The binder covered a largely helical, arginine-rich surface of an AraC-family transcriptional regulator from Betaproteobacteria. The heavy chain of this antibody Fv lay mainly against a helix and loop near the target's C-terminus, while the light chain reached across a neighbouring basic patch.

Target sequence: MFLLLTYTRLGTDDIDKLQRARDLMQSHMDRALTIAYLSAAVGMNECKFKQGFRELFGAPPHRFLQELRMRRAWTLLESGSRVAQAAYAVGYEHPANFSVAFTRYFGRTPKSVR

Starting Fv: VH: QVQLQESGPGLVAPSQSLSITCTVSGFSLTEYLVNWVRQPPGKGLEWLGMISGDGSTYYNSALKSRLSISKDNSKSQVFLKMNSLHTDDTARYYCAREDDNAFDYWGQGTTVTVSS VL: DIVLTQSPASLSASVGETVTITCRASGNINSYLAWYQQKQGKSPQLLVYYADELADGVPSRFSGSGSGTQYSLKINSLQPDDFGSYYCQHAYSASMTFGGGTKLEIK

Folding the sequences together gives this model.
Amino acid sequence: MFLLLTYTRLGTDDIDKLQRARDLMQSHMDRALTIAYLSAAVGMNECKFKQGFRELFGAPPHRFLQELRMRRAWTLLESGSRVAQAAYAVGYEHPANFSVAFTRYFGRTPKSVR
Amino acid sequence: QVQLQESGPGLVAPSQSLSITCTVSGFSLTEYLVNWVRQPPGKGLEWLGMISGDGSTYYNSALKSRLSISKDNSKSQVFLKMNSLHTDDTARYYCAREDDNAFDYWGQGTTVTVSS
Amino acid sequence: DIVLTQSPASLSASVGETVTITCRASGNINSYLAWYQQKQGKSPQLLVYYADELADGVPSRFSGSGSGTQYSLKINSLQPDDFGSYYCQHAYSASMTFGGGTKLEIK
């Protein structure tokens, strides 16, 4: 009861804004998608954005975006994309940092999936 | 219940090799990363390296030439080997589980002293 | 390698006070930052991951914040159990590093 009341403060307008932020992550994950950018793009302050996003989607924005990027990267690698191509497609400027992040997330290297 | 426990030699002579075993329970080594961290007496934490679920390893660049991390998934054991020991390698050595890019469970650590 | 610089190296505070510890990265780490508490003679314990996510069982008086190269750990209403050492750590590149630590002592 108490926890549900704490997590149900989002209005309809807030839900629409947060859903637009999720859609931006899904469609533009190759871009720099900072909290500052996402919150501004949907017209929310950063604090309310982070709290509301976690309540609505069950994960904080950074974790949610990482999951989207890593799962997209997996699909690209499985389809035969080169490691650098997958890295750029999901918003990493440096393929080496992508490879580390991928390995930390999945427990396997990007090359092992190709 | 997740647990990690380090077992090491205690005292080792300079120029010799250090071998430490991390025995884990409550999780599978194929599903989680394990990291090694050391702490010299009275000093801060230093990351040594890690081993992933598929056995891939990454090492601290300053120590890479002396380090080897391996594991036996069936025995739930992770191994740290460090060659060419110096007295500066005296430290408490920890293994830790990694989840979400952070170390959520740590062993108690084992003290290794490098001395004649 | 990315270097983490913690400040202050030590501080003294009273029970009930609020303190802030900072961690500066030499390059962008994209919020891949964790905070640990280590009490004398004990193993480190995770407090915060992803810069601002509390680990399970951590009291809400702890909070993390920051992005890019600038990060902070805030402890509201200090309790006796909060005194000890605090470390930041990044997981952005292949070679992780820890900050130099901050010792929080009772005044």

All structures and outcomes here reflect how a predictive model saw the interface, and none was measured in a laboratory. Binder residues carry the prefix H: or L: for the heavy or light chain, and target residues have no prefix. Numbering is sequential along each chain.

## Variant 1

With H:Leu33→Asn and H:Asp54→Glu, the modelled interface improved. In CDR-H1, leucine had rested against Arg104, whereas asparagine hydrogen-bonded to its backbone. In CDR-H2, glutamate kept the main-chain hydrogen bond to Gly107 and added a salt bridge to Arg108, plausibly through its longer reach. H:Tyr58 also gained a hydrogen bond to Thr103. Neither substitution could be credited alone, and both entered the running best.

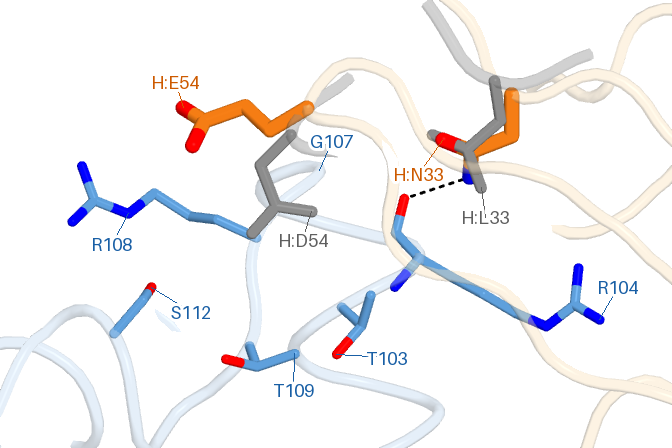
H:Leu33→Asn and H:Asp54→Glu near Arg104, Gly107 and Arg108, with old side chains gray, new ones orange and target residues blue. Dashes in these pictures mark polar contacts in a single prediction; the text counts only contacts that most of the models share.

## Variant 2

H:Glu98→Asp made predicted affinity fall sharply. This CDR-H3 glutamate had lain against Arg104 and formed a salt bridge with it. With aspartate, the model found no reliable binding arrangement. The charge was unchanged, which suggested that side-chain length mattered.

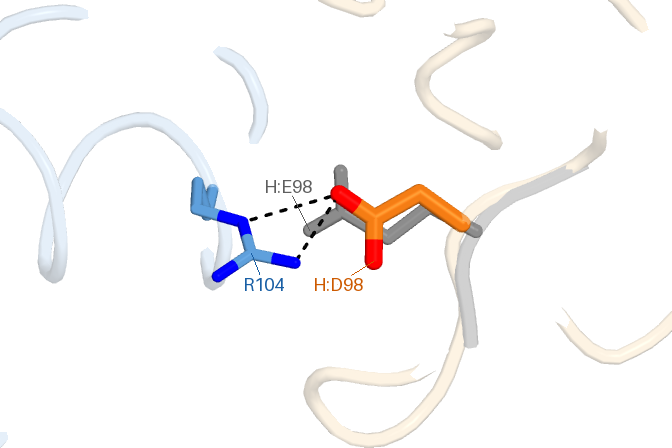
H:Glu98→Asp beside Arg104.

## Variant 3

After H:Ser52→Ile and H:Asn101→Asp, the modelled interface deteriorated badly. The CDR-H2 serine had hydrogen-bonded to the Gly107 backbone, and the CDR-H3 asparagine to Gln66. Isoleucine is bulkier and lacks a hydroxyl, so it may have fitted poorly against the loop, but the complex was too uncertain to show which substitution was responsible.

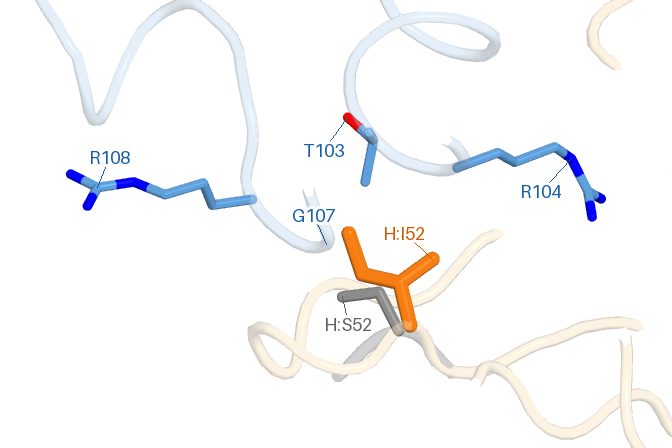
H:Ser52→Ile, laid onto the earlier design's pose, near Arg104 and Gly107.

## Variant 4

L:Tyr92→Arg and L:Ser93→Arg brought a steep fall in predicted affinity. Both CDR-L3 residues had only grazed Asn97, with the serine also brushing Val100. The variant could not be placed reliably, so repulsion between the new arginines and the basic target remained a conjecture.

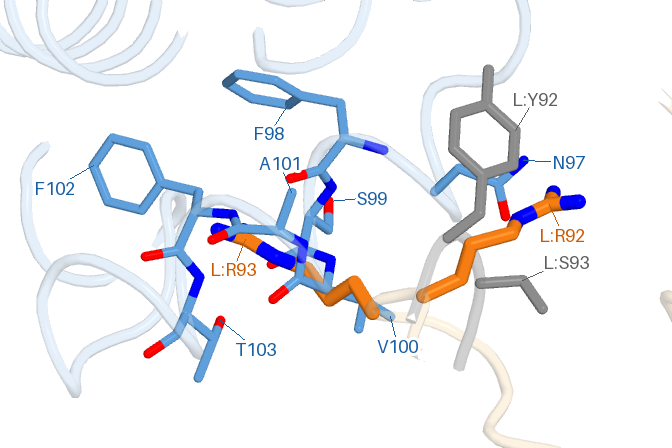
L:Tyr92→Arg and L:Ser93→Arg near Asn97 and Val100.

## Variant 5

L:Tyr50→His left predicted affinity about level. The CDR-L2 tyrosine had contacted His62 and Arg63 and hydrogen-bonded to Gln66, while the smaller histidine retained only the His62 contact. Tyrosine's extra interactions therefore seemed dispensable, although it stayed in the running best.

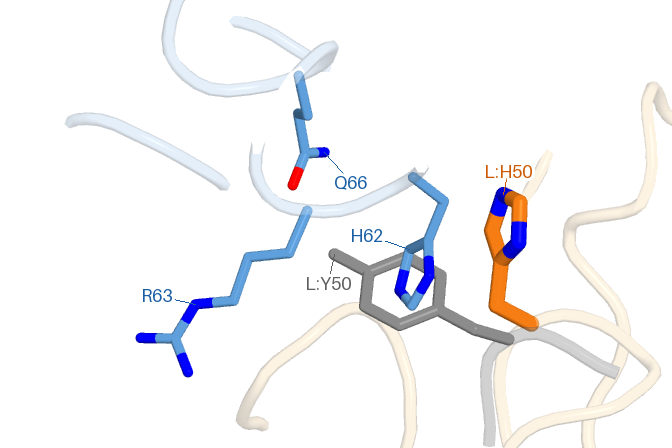
L:Tyr50→His beside His62, Arg63 and Gln66.

## Variant 6

When H:Glu54→Tyr was paired with L:Ser31→Asn, the modelled interface deteriorated markedly. Tyrosine preserved the backbone bond to Gly107 but could not form the Arg108 salt bridge. In CDR-L1, asparagine gave up serine's contact with His62. Hydrogen bonds also disappeared from H:Asn101 and L:Tyr50 to Gln66, and from L:Tyr49 to Arg63. This wider loosening may have mattered more than either local loss.

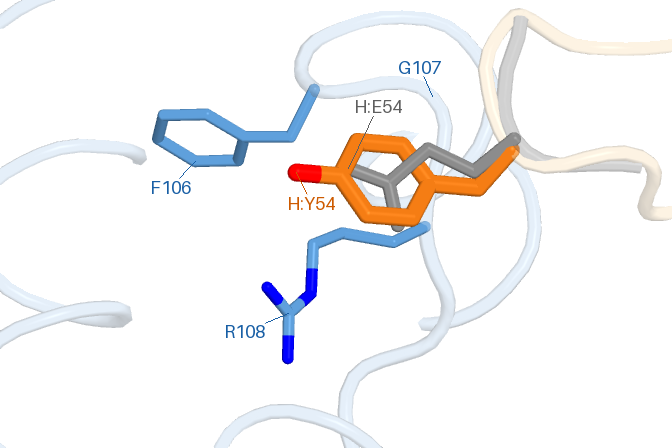
H:Glu54→Tyr beside Gly107 and Arg108.

## Variant 7

With H:Tyr58→Leu, L:Asn30→Arg and L:Ser95→His, predicted affinity fell. Leucine in CDR-H2 still touched Val100 but lost tyrosine's packing and hydrogen bond with Thr103. L:Arg30 made a new bond to the Gly91 backbone, though it brought positive charge close to Arg69. Neither residue at L:95 engaged the target steadily. The H:Glu54 salt bridge and H:Asn101 hydrogen bond were also lost, leaving several possible causes.

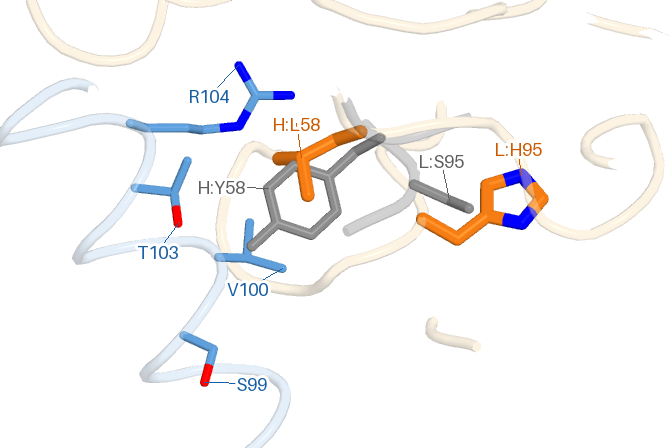
H:Tyr58→Leu and L:Ser95→His near Val100, Thr103 and Arg104.

## Variant 8

H:Tyr58→His alone caused the modelled interface to deteriorate severely, and no dependable pose emerged. Tyrosine had spanned Val100 and Thr103 and hydrogen-bonded to the latter. A smaller, more polar ring probably could not cover that stretch of helix as well.

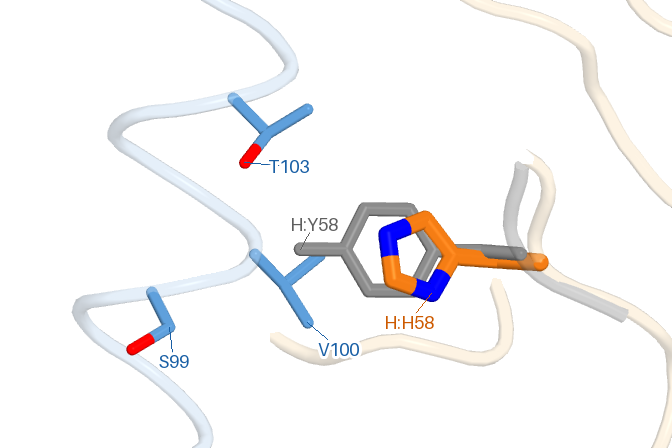
H:Tyr58→His near Ser99, Val100 and Thr103.

## Variant 9

Following L:Ser31→Gly and L:Tyr32→Trp, predicted affinity scarcely moved. Glycine lost the His62 contact, while tryptophan settled against Ala101 in place of tyrosine's glancing contacts with Gln66 and Tyr92. L:Ala94 gained contact with Val100, and H:Asn101 lost its bond to Gln66. The gains and losses may have cancelled, and neither substitution was kept.

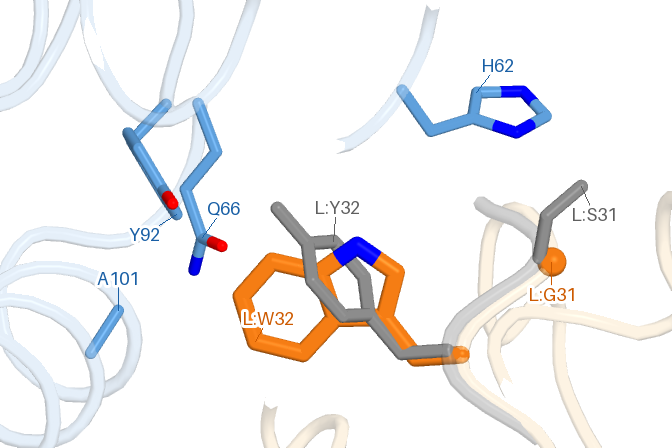
L:Ser31→Gly and L:Tyr32→Trp among His62, Gln66, Tyr92 and Ala101.

## Variant 10

Combining H:Ser56→Asn, H:Tyr58→Lys and L:Tyr92→Leu made predicted affinity fall greatly. H:Ser56 and L:Tyr92 had only skimmed the target, so replacing the ring over Val100 and Thr103 with a flexible, charged chain was the likeliest cause. The complex was too poorly defined to confirm this.

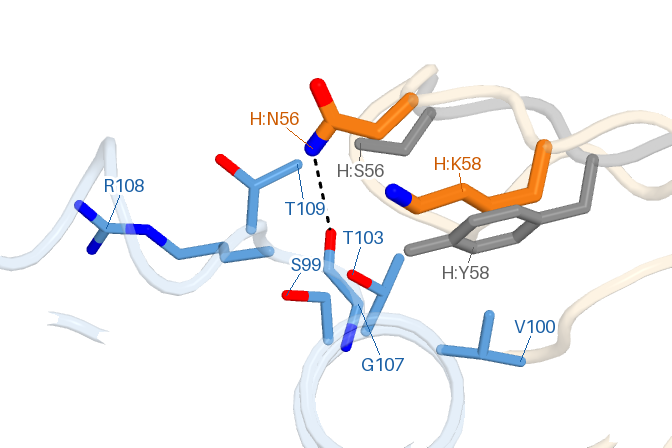
H:Ser56→Asn and H:Tyr58→Lys near Val100, Thr103 and Thr109.

## Variant 11

H:Glu54→Asp with L:Asn30→Glu left the modelled interface about as good as before. Aspartate lost the Arg108 salt bridge but kept the Gly107 backbone bond and the packing along the loop. Position L:30 remained without steady contact, and L:Ala94 gained contact with Val100. The salt bridge thus appeared optional, and the running best was unchanged.

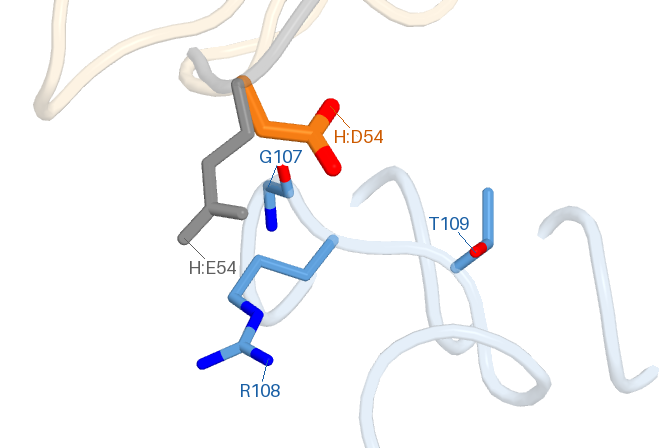
H:Glu54→Asp beside Gly107, Arg108 and Thr109.

## Variant 12

With H:Gly55→Ala, H:Ser56→Thr and L:Asn30→Asp, predicted affinity rose. Threonine in CDR-H2 packed against Thr103, which serine had merely brushed, perhaps thanks to its added methyl group. The other two positions made no steady target contact before or after. L:Ala94 gained contact with Val100, while H:Tyr58 lost its hydrogen bond to Thr103 but kept its packing. All three substitutions joined the running best, their separate contributions unresolved.

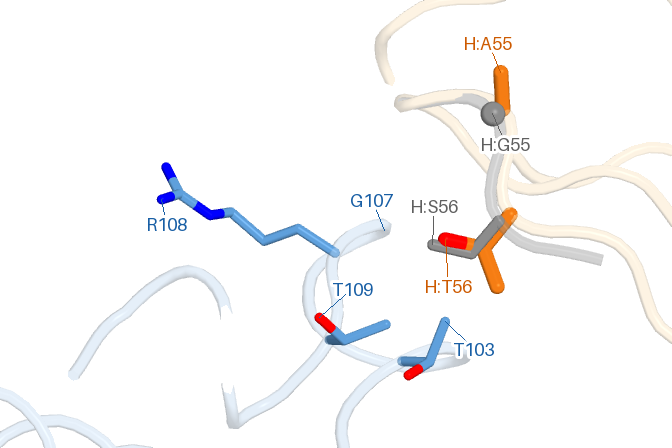
H:Gly55→Ala and H:Ser56→Thr near Thr103, Gly107 and Thr109.

## Variant 13

L:Tyr50→His, repeated on the new running best, again left predicted affinity essentially unchanged. This time histidine hydrogen-bonded to His62 as well as resting against it, while tyrosine's contacts with Arg63 and Gln66 were lost. Either ring seemed acceptable, and tyrosine was retained.

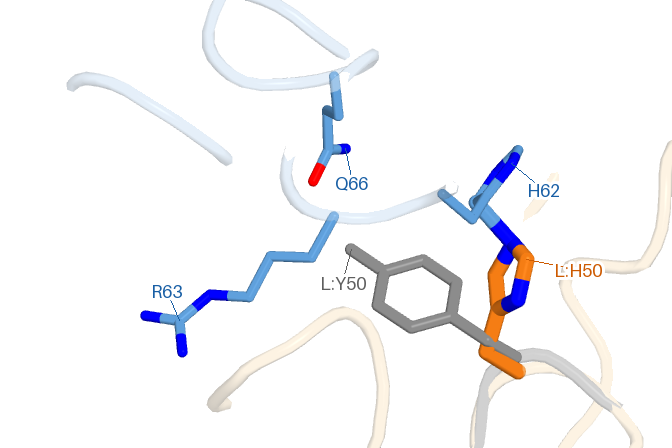
L:Tyr50→His with His62, Arg63 and Gln66.

## Variant 14

When H:Glu98→Asp was tried in this background, the modelled interface deteriorated. Aspartate formed the salt bridge to Arg104 but no longer packed against it. L:Ala94 lost its Val100 contact and a backbone hydrogen bond to Arg104, and L:Tyr49 lost its bond to Arg63. Reaching Arg104 with a shorter side chain may have shifted the light chain.

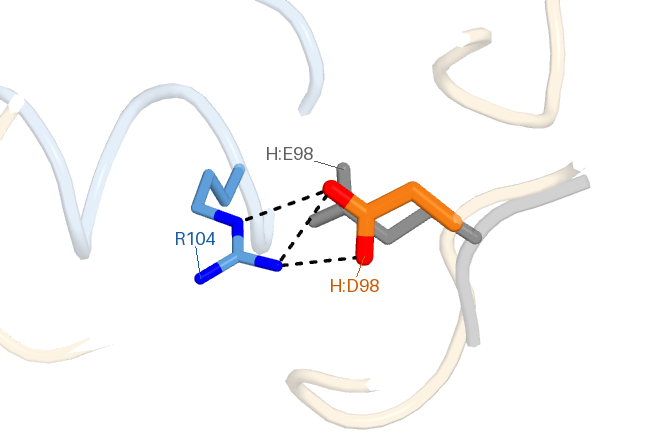
H:Glu98→Asp next to Arg104.

## Variant 15

H:Glu54→Arg, H:Tyr58→Leu and H:Asn101→Asp together produced a fall in predicted affinity. Arginine lost the backbone bond to Gly107 and sat near the like-charged Arg108. Leucine touched Arg104 instead of Val100 and Thr103, whereas aspartate preserved the bond to Gln66. H:Thr56 gained a bond to the Gly107 backbone, but L:Ala94 lost its hold on Val100 and Arg104. The contacts pointed toward the CDR-H2 substitutions without separating them.

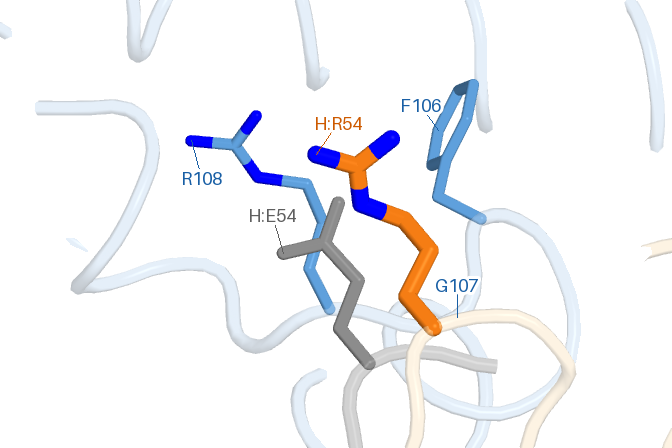
H:Glu54→Arg near Phe106, Gly107 and Arg108.

## Variant 16

Under H:Tyr58→Lys and L:Ser31→Asn, the modelled interface deteriorated sharply. Neither new side chain engaged the target steadily. L:Tyr50 also lost contact with Arg63 and its bond to Gln66, and L:Ala94 came away from Val100. Losing tyrosine's packing on the helix was a plausible cause, since the serine had only grazed His62. However, L:Ser31→Asn had also accompanied the large decline in variant 6.

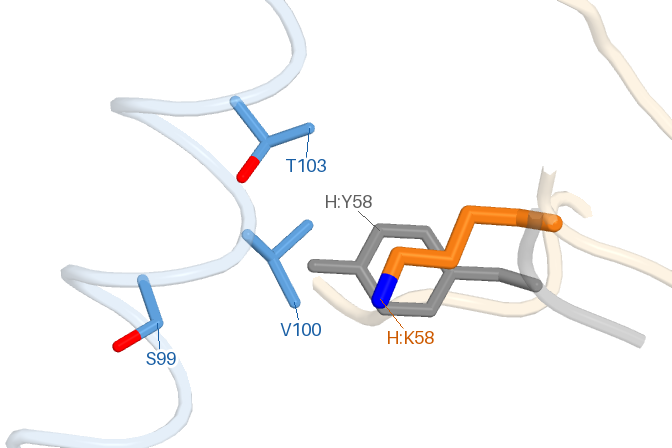
H:Tyr58→Lys near Ser99, Val100 and Thr103.

## Variant 17

H:Asp99→Lys improved the modelled interface and entered the running best. Neither side chain at this CDR-H3 position made steady contact with the target, although H:Tyr58 regained its hydrogen bond to Thr103. Direct contacts did not explain the result, which may have reflected a change in loop conformation.

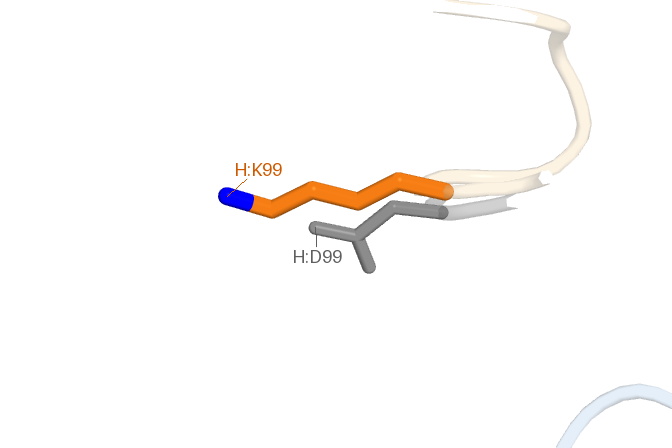
H:Asp99→Lys, with no target residue close enough to be drawn.

## The overall best

Variant 17 was the overall best, with predicted affinity far above the start and a confidently modelled interface. It carried H:Leu33→Asn, H:Asp54→Glu, H:Gly55→Ala, H:Ser56→Thr, H:Asp99→Lys and L:Asn30→Asp.

Final Fv: VH: QVQLQESGPGLVAPSQSLSITCTVSGFSLTEYNVNWVRQPPGKGLEWLGMISGEATTYYNSALKSRLSISKDNSKSQVFLKMNSLHTDDTARYYCAREKDNAFDYWGQGTTVTVSS VL: DIVLTQSPASLSASVGETVTITCRASGNIDSYLAWYQQKQGKSPQLLVYYADELADGVPSRFSGSGSGTQYSLKINSLQPDDFGSYYCQHAYSASMTFGGGTKLEIK

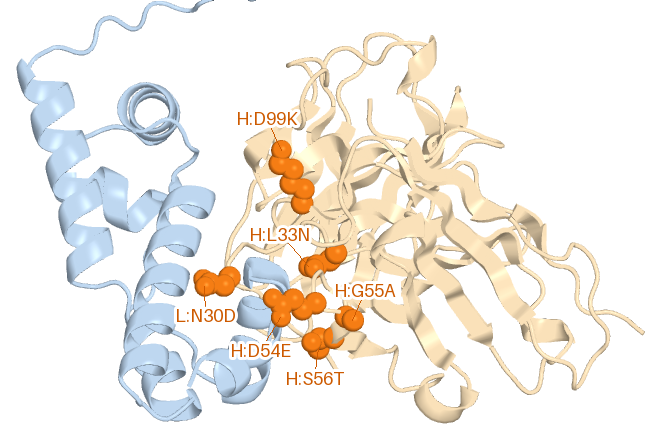
The whole final complex, with the target pale blue, the binder pale orange and side chains that differ from the start as orange spheres.

## What the predictions favored

The predictions favored a binder built around Arg104 and the adjoining helix. Single substitutions gave the clearest evidence for glutamate at H:98, long enough to both pair with and pack against Arg104, and for tyrosine at H:58, covering Val100 and Thr103. That ring's packing appeared to matter more than its hydrogen bond. H:Asn33, H:Met50, L:Ala94 and L:Met96 completed the surroundings of Arg104.

In CDR-H2, the best model used a small hydroxyl side chain at H:52 and the main chain of an acidic H:54 to hold Gly107, with threonine at H:56 against Thr103. It did without a salt bridge to Arg108. Across the basic patch, H:Asp100, L:Asp52 and L:Glu53 paired with Arg63, Lys50 and Arg54 respectively, though these acids were never varied. Position L:50 accepted tyrosine or histidine, and individual hydrogen bonds to Gln66 seemed expendable.

The predictions disfavored shortening H:Glu98 or replacing H:Tyr58. On the weaker evidence of combined substitutions, they also disfavored bulk at H:52, tyrosine at H:54, asparagine at L:31, and arginine at H:54, L:30, L:92 or L:93. The caution about positive charge did not extend to H:99, where lysine made no steady target contact and was preferred to aspartate.